Student: The target is archease from Calditrichota, possibly just one domain of it, and the binder is a 77-residue minibinder.

Target sequence: MFKIISHTADIGIEVEAVDWEQLFKEAARGWKALVFEDSSIQGKENKPVNLEAQTVEELLVDWLNELNYFLTVHFWVFDKVLNLRISQTGEKGWKLQAEVSGEPYNQDRHYIYFDIKAVTFHQLQIRYDNGKLKTRIFFDI

Starting binder: MIIYITSEEFERIRREGMSKFRRRFEERLRAKGFEVIGYAEGIRRIRRFVSLYFQFYLRVNGRESYIDVDLVYDENQ

What is the site like?

Tutor: A target helix presents acidic E58, D62 and E66, followed by the more hydrophobic Y69 and V73. Beside it, target V119 and F121 pair backbone to backbone with the binder's second strand. All structures and binding effects here are computed predictions, not measurements.

Student: Does K to Y at position 20 hurt the binder's binding?

Tutor: Yes, it is predicted to hurt badly. K20, in the binder's second helix, forms a salt bridge with target E52. Tyrosine lacks the positive charge, which may be the cause, but the variant cannot be placed reliably on the target. The starting design remains the parent sequence.

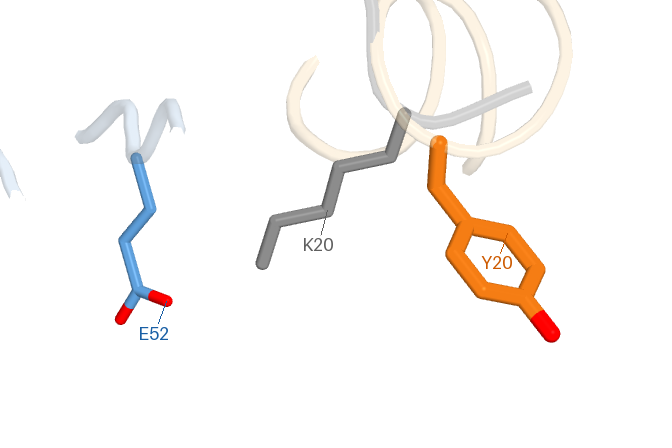
K to Y at position 20, overlaid on the earlier pose, with the old side chain gray, the new one orange and target E52 blue. Dashes in these pictures mark polar contacts in a single prediction; the description keeps to bonds found in a majority of the models.

Student: In what direction, if any, would S to L at position 19 move binding?

Tutor: Downward, by prediction. S19, also in the second helix, rests against target E58 and hydrogen-bonds to D62. Leucine may be too bulky there, though its binding pose is too uncertain to tell. Serine stays.

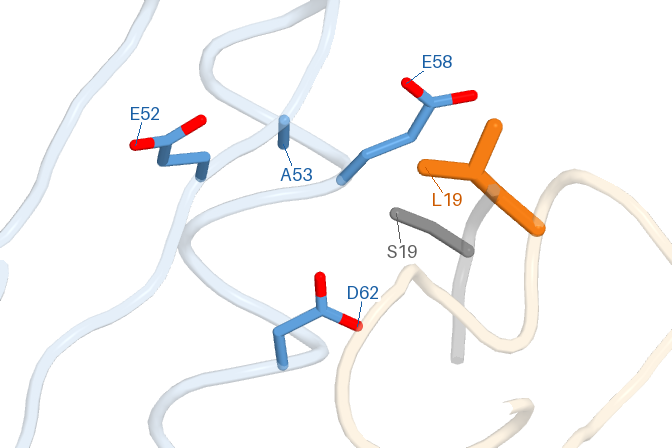
S to L at position 19, with target E52, A53, E58 and D62.

Student: Does R to H at position 14 make this a weaker binder?

Tutor: No, a much stronger one is predicted. In the first helix, R14 forms a salt bridge with target E66 and both touches and hydrogen-bonds to Y69. Histidine hydrogen-bonds to E66 and still lies against Y69. Binder F10, A40 and I43 gain packing with target V73, T120 and T72 respectively, while binder I37 loses a backbone hydrogen bond to target H122. Perhaps the compact ring lets the surfaces settle closer. This variant becomes the parent sequence.

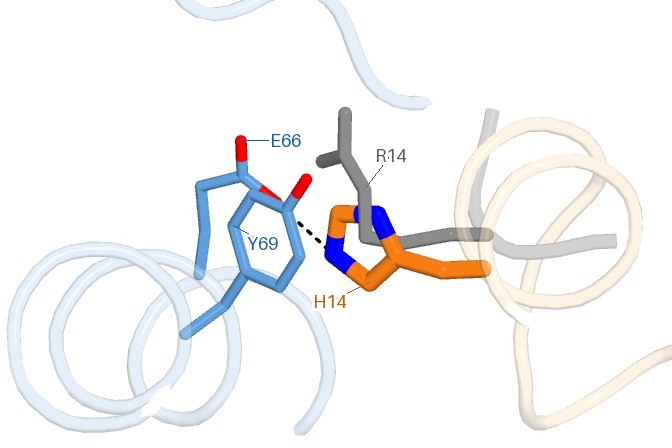
R to H at position 14, with target E66 and Y69.

Student: Does E to Q at position 41 hurt binding?

Tutor: No, it is predicted to help. E41, in the second strand, puts a negative charge near target D62. Glutamine keeps the backbone bonds and the contact with target V61, and adds hydrogen bonds to D62 and N65. The neutral amide probably turns repulsion into attraction. The mutation is carried forward.

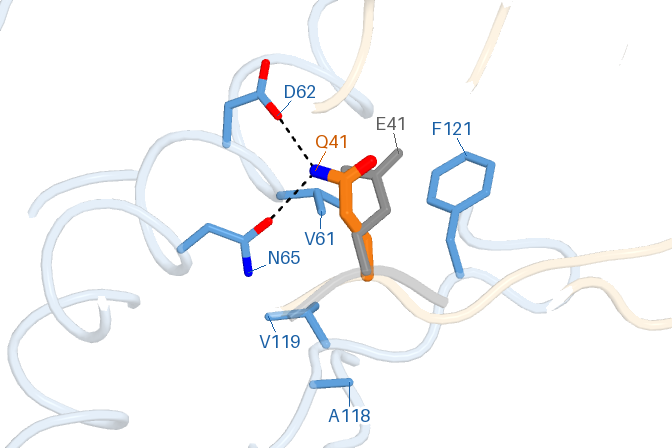
E to Q at position 41, with target V61, D62, N65 and V119.

Student: Which way, if any, would Y to K at position 39 move binding?

Tutor: Upward, in the prediction. Both residues lie against target F121 and pair with its backbone from the second strand, so the local contacts don't explain the gain. Elsewhere, binder K20, R22 and A40 regain packing with target E52, F121 and T120 respectively, while binder Y57 leaves T120. K39 joins the parent sequence.

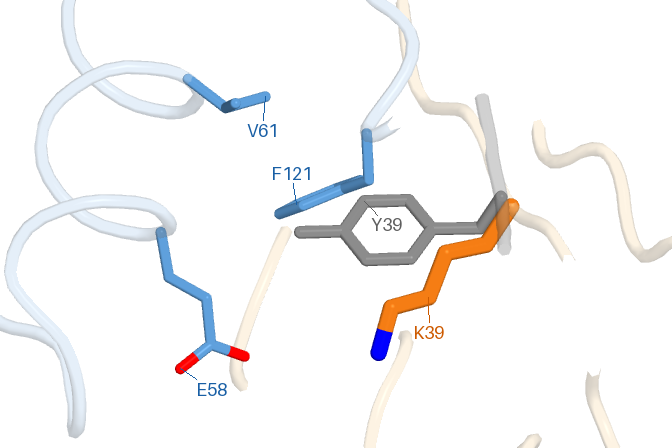
Y to K at position 39, with target E58, V61 and F121.

Student: Does Y to G at position 53 weaken the binder?

Tutor: No, predicted binding is about the same. Y53, in the third strand, leans on target K117 and A118, whereas glycine makes no lasting contact. That packing seems dispensable, but the parent sequence stands.

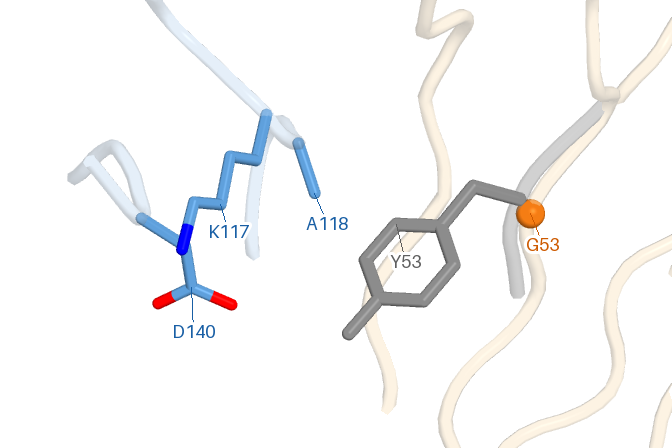
Y to G at position 53, with target K117, A118 and D140.

Student: Does F to D at position 10 hurt binding?

Tutor: Yes, predicted binding suffers. F10, in the first helix, nestles against target Y69 and V73. Aspartate offers only a hydrogen bond to Y69, and binder E11 loses its hold on that ring. A charged group likely suits this hydrophobic patch poorly, so F10 stays.

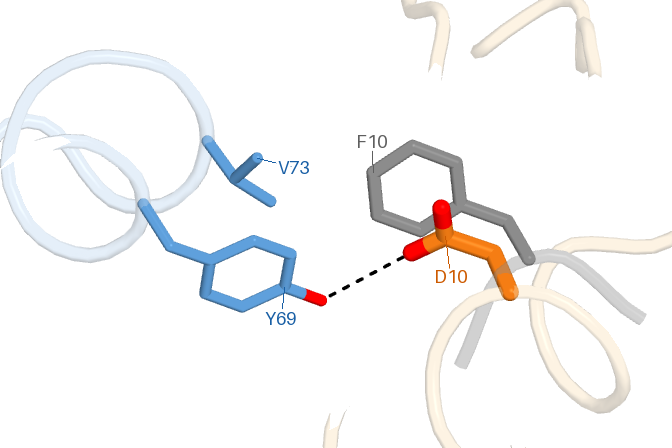
F to D at position 10, with target Y69 and V73.

Student: In what direction, if any, would S to A at position 19 move binding?

Tutor: Neither; it is expected to stay roughly level. Alanine loses the side-chain hydrogen bond to target D62 but keeps the backbone one and the contact with E58. Given the leucine result, small size appears to matter more than the hydroxyl. The parent sequence keeps serine.

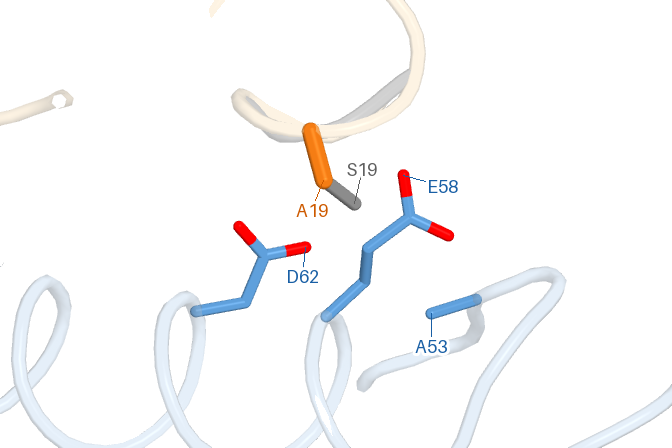
S to A at position 19, with target A53, E58 and D62.

Student: Does A to K at position 40 make this a weaker binder?

Tutor: No, computed binding hardly changes. A40, in the second strand, touches target T120. Lysine also reaches A118 and forms a salt bridge with D140, but binder Q55 loses its hydrogen bond to that same aspartate. Gains and losses may cancel, and the mutation is not kept.

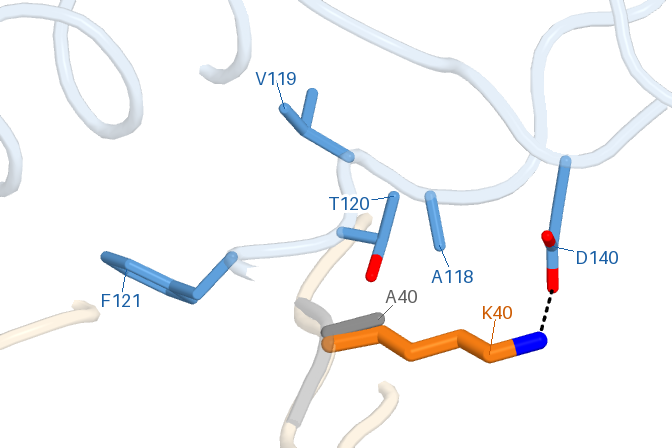
A to K at position 40, with target A118, T120 and D140.

Student: Does F to E at position 10 hurt binding?

Tutor: Yes, it is predicted to. Glutamate touches target Y69 and hydrogen-bonds to it, but phenylalanine's contact with V73 is gone, and binder E11 again lets go of Y69. Both acidic variants suggest a preference for a hydrophobic side chain. F10 remains.

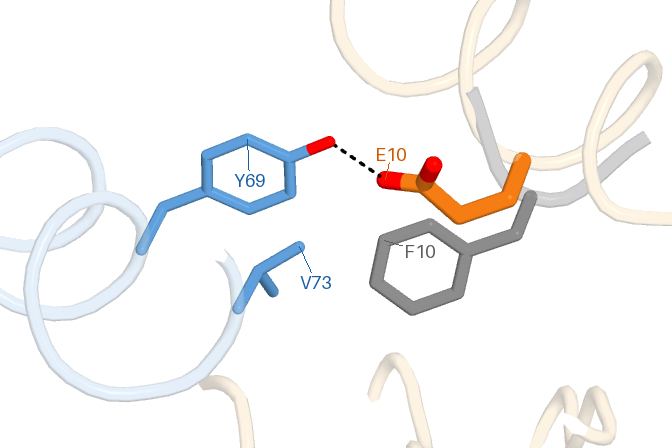
F to E at position 10, with target Y69 and V73.

Student: Which way, if any, would M to L at position 18 move binding?

Tutor: Predicted binding essentially stays put. Either side chain rests against target N65 from the second helix, as might be expected of similarly sized nonpolar residues. Methionine is retained.

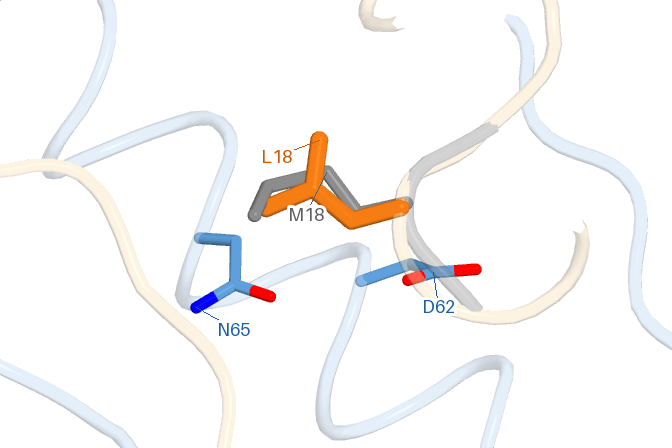
M to L at position 18, with target D62 and N65.

Student: Does R to D at position 45 weaken the binder?

Tutor: Yes, it is modelled as weaker. From the second strand, R45 hydrogen-bonds to the backbone of target T72 and lies against F75. Aspartate only grazes T72, and contacts shift elsewhere too. It is probably too short, and it cannot donate that hydrogen bond. Arginine stays.

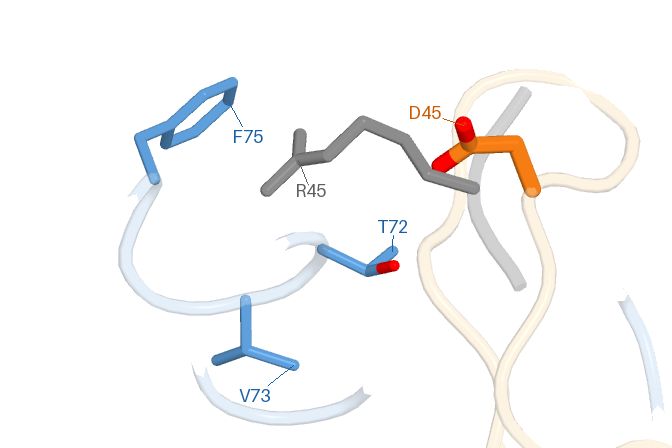
R to D at position 45, with target T72, V73 and F75.

Student: Does R to Y at position 23 hurt binding?

Tutor: No, predicted binding is essentially unchanged. R23, in the second helix, hydrogen-bonds to target Q54 and forms a salt bridge with E58. Tyrosine merely brushes Q54, while binder S19 gains a hydrogen bond to the backbone of target E58. Arginine's contacts appear expendable, though it remains in the parent sequence.

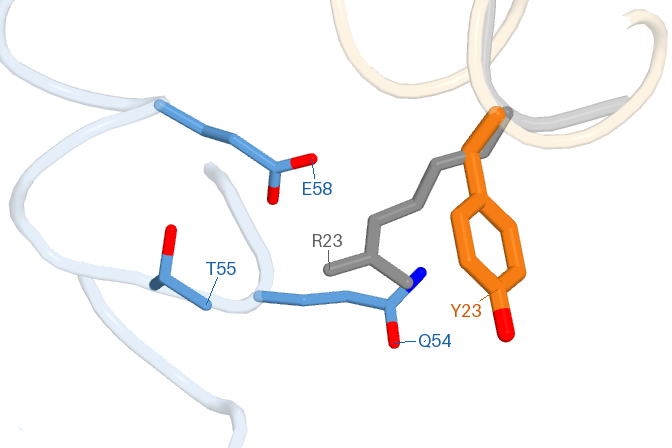
R to Y at position 23, with target Q54, T55 and E58.

Student: In what direction, if any, would R to H at position 23 move binding?

Tutor: No real movement is predicted. Histidine gives up target Q54 and the salt bridge, but touches E58 and hydrogen-bonds to it. Again the position looks tolerant, and the parent sequence is unchanged.

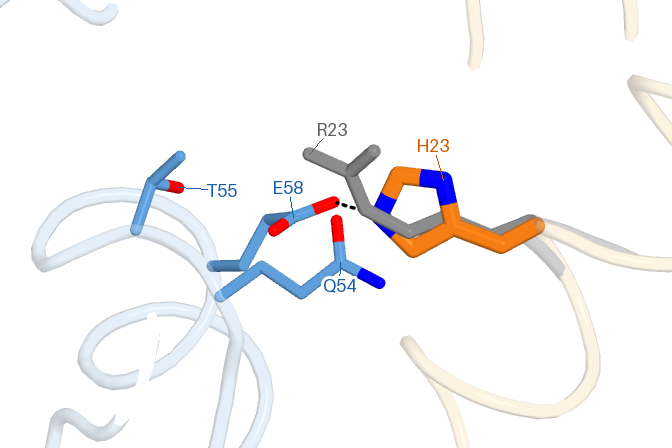
R to H at position 23, with target Q54, T55 and E58.

Student: Does R to Y at position 22 make this a weaker binder?

Tutor: Yes, weaker by prediction. R22, in the second helix, forms a salt bridge with target E58 and lies against F121. Tyrosine finds no stable contact, and hydrogen bonds from binder Q41 to target N65 and binder Q55 to target D140 disappear. Arginine's charge and reach seem to matter more here than at position 23, and it stays.

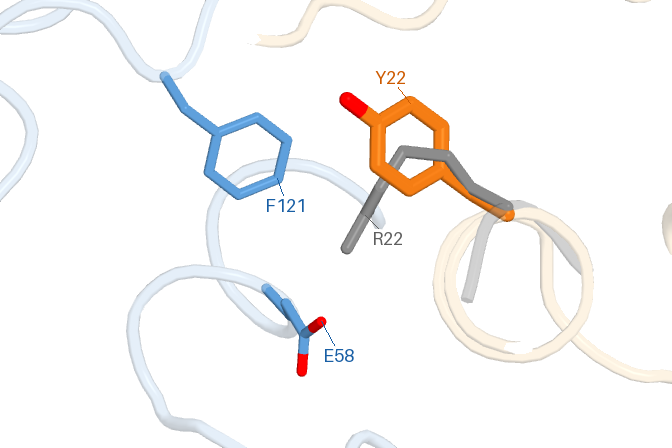
R to Y at position 22, with target E58 and F121.

Student: Does R to Q at position 44 hurt binding?

Tutor: No, modelled binding is much the same. R44, in the second strand, sits near the likewise positive target K117. Glutamine instead touches K117 and hydrogen-bonds to its backbone. However, binder Y53 loses contact with K117 and binder Q55 its bond to target D140, possibly offsetting the relief. The mutation is not adopted.

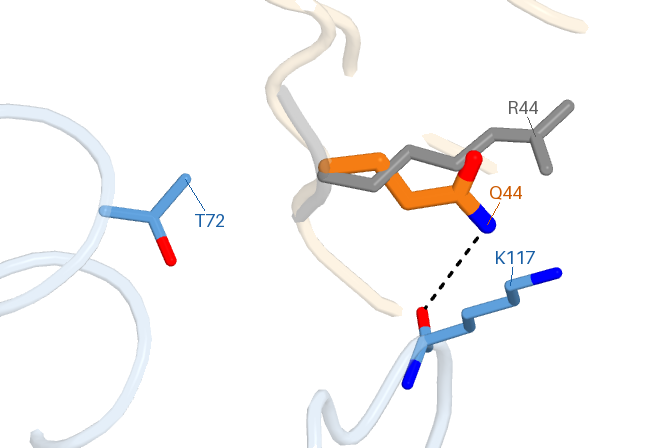
R to Q at position 44, with target T72 and K117.

Student: Which design is best overall?

Tutor: The one combining R to H at position 14, E to Q at position 41 and Y to K at position 39. It is predicted to bind far better than the start, with a confidently modelled interface.

Final binder: MIIYITSEEFERIHREGMSKFRRRFEERLRAKGFEVIGKAQGIRRIRRFVSLYFQFYLRVNGRESYIDVDLVYDENQ

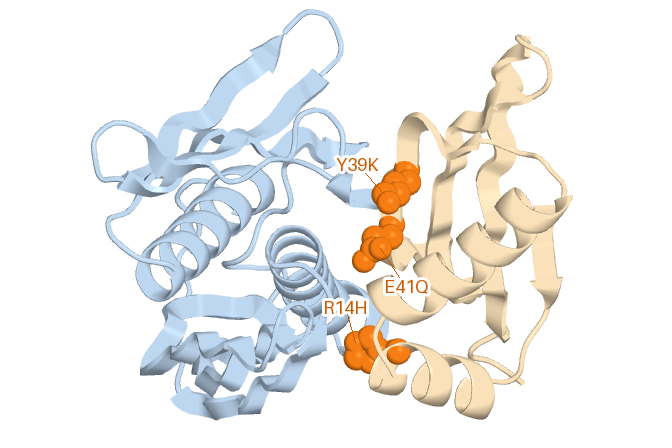
The whole final complex, with the target pale blue, the binder pale orange and the mutated side chains as orange spheres.

Student: So what does this target want from a binder?

Tutor: The predictions favor a strand that pairs with target F121 and V119 through binder positions 39 and 41. Lysine is preferred to tyrosine at 39, and a neutral amide at 41 suits target D62 and N65. Around target Y69, they favor hydrophobic phenylalanine at 10 and compact histidine at 14. They also favor long, positive side chains at 20 and 22, facing target E52 and E58, a small residue at 19, and a long hydrogen-bond donor at 45 that reaches target T72 and F75.

They disfavor acids at 10, 41 and 45, tyrosine at 20 or 22, and leucine's bulk at 19. Positions 18, 23, 40, 44 and 53 tolerate the mutations tried, so an added salt bridge or hydrogen bond does not by itself mean better predicted binding.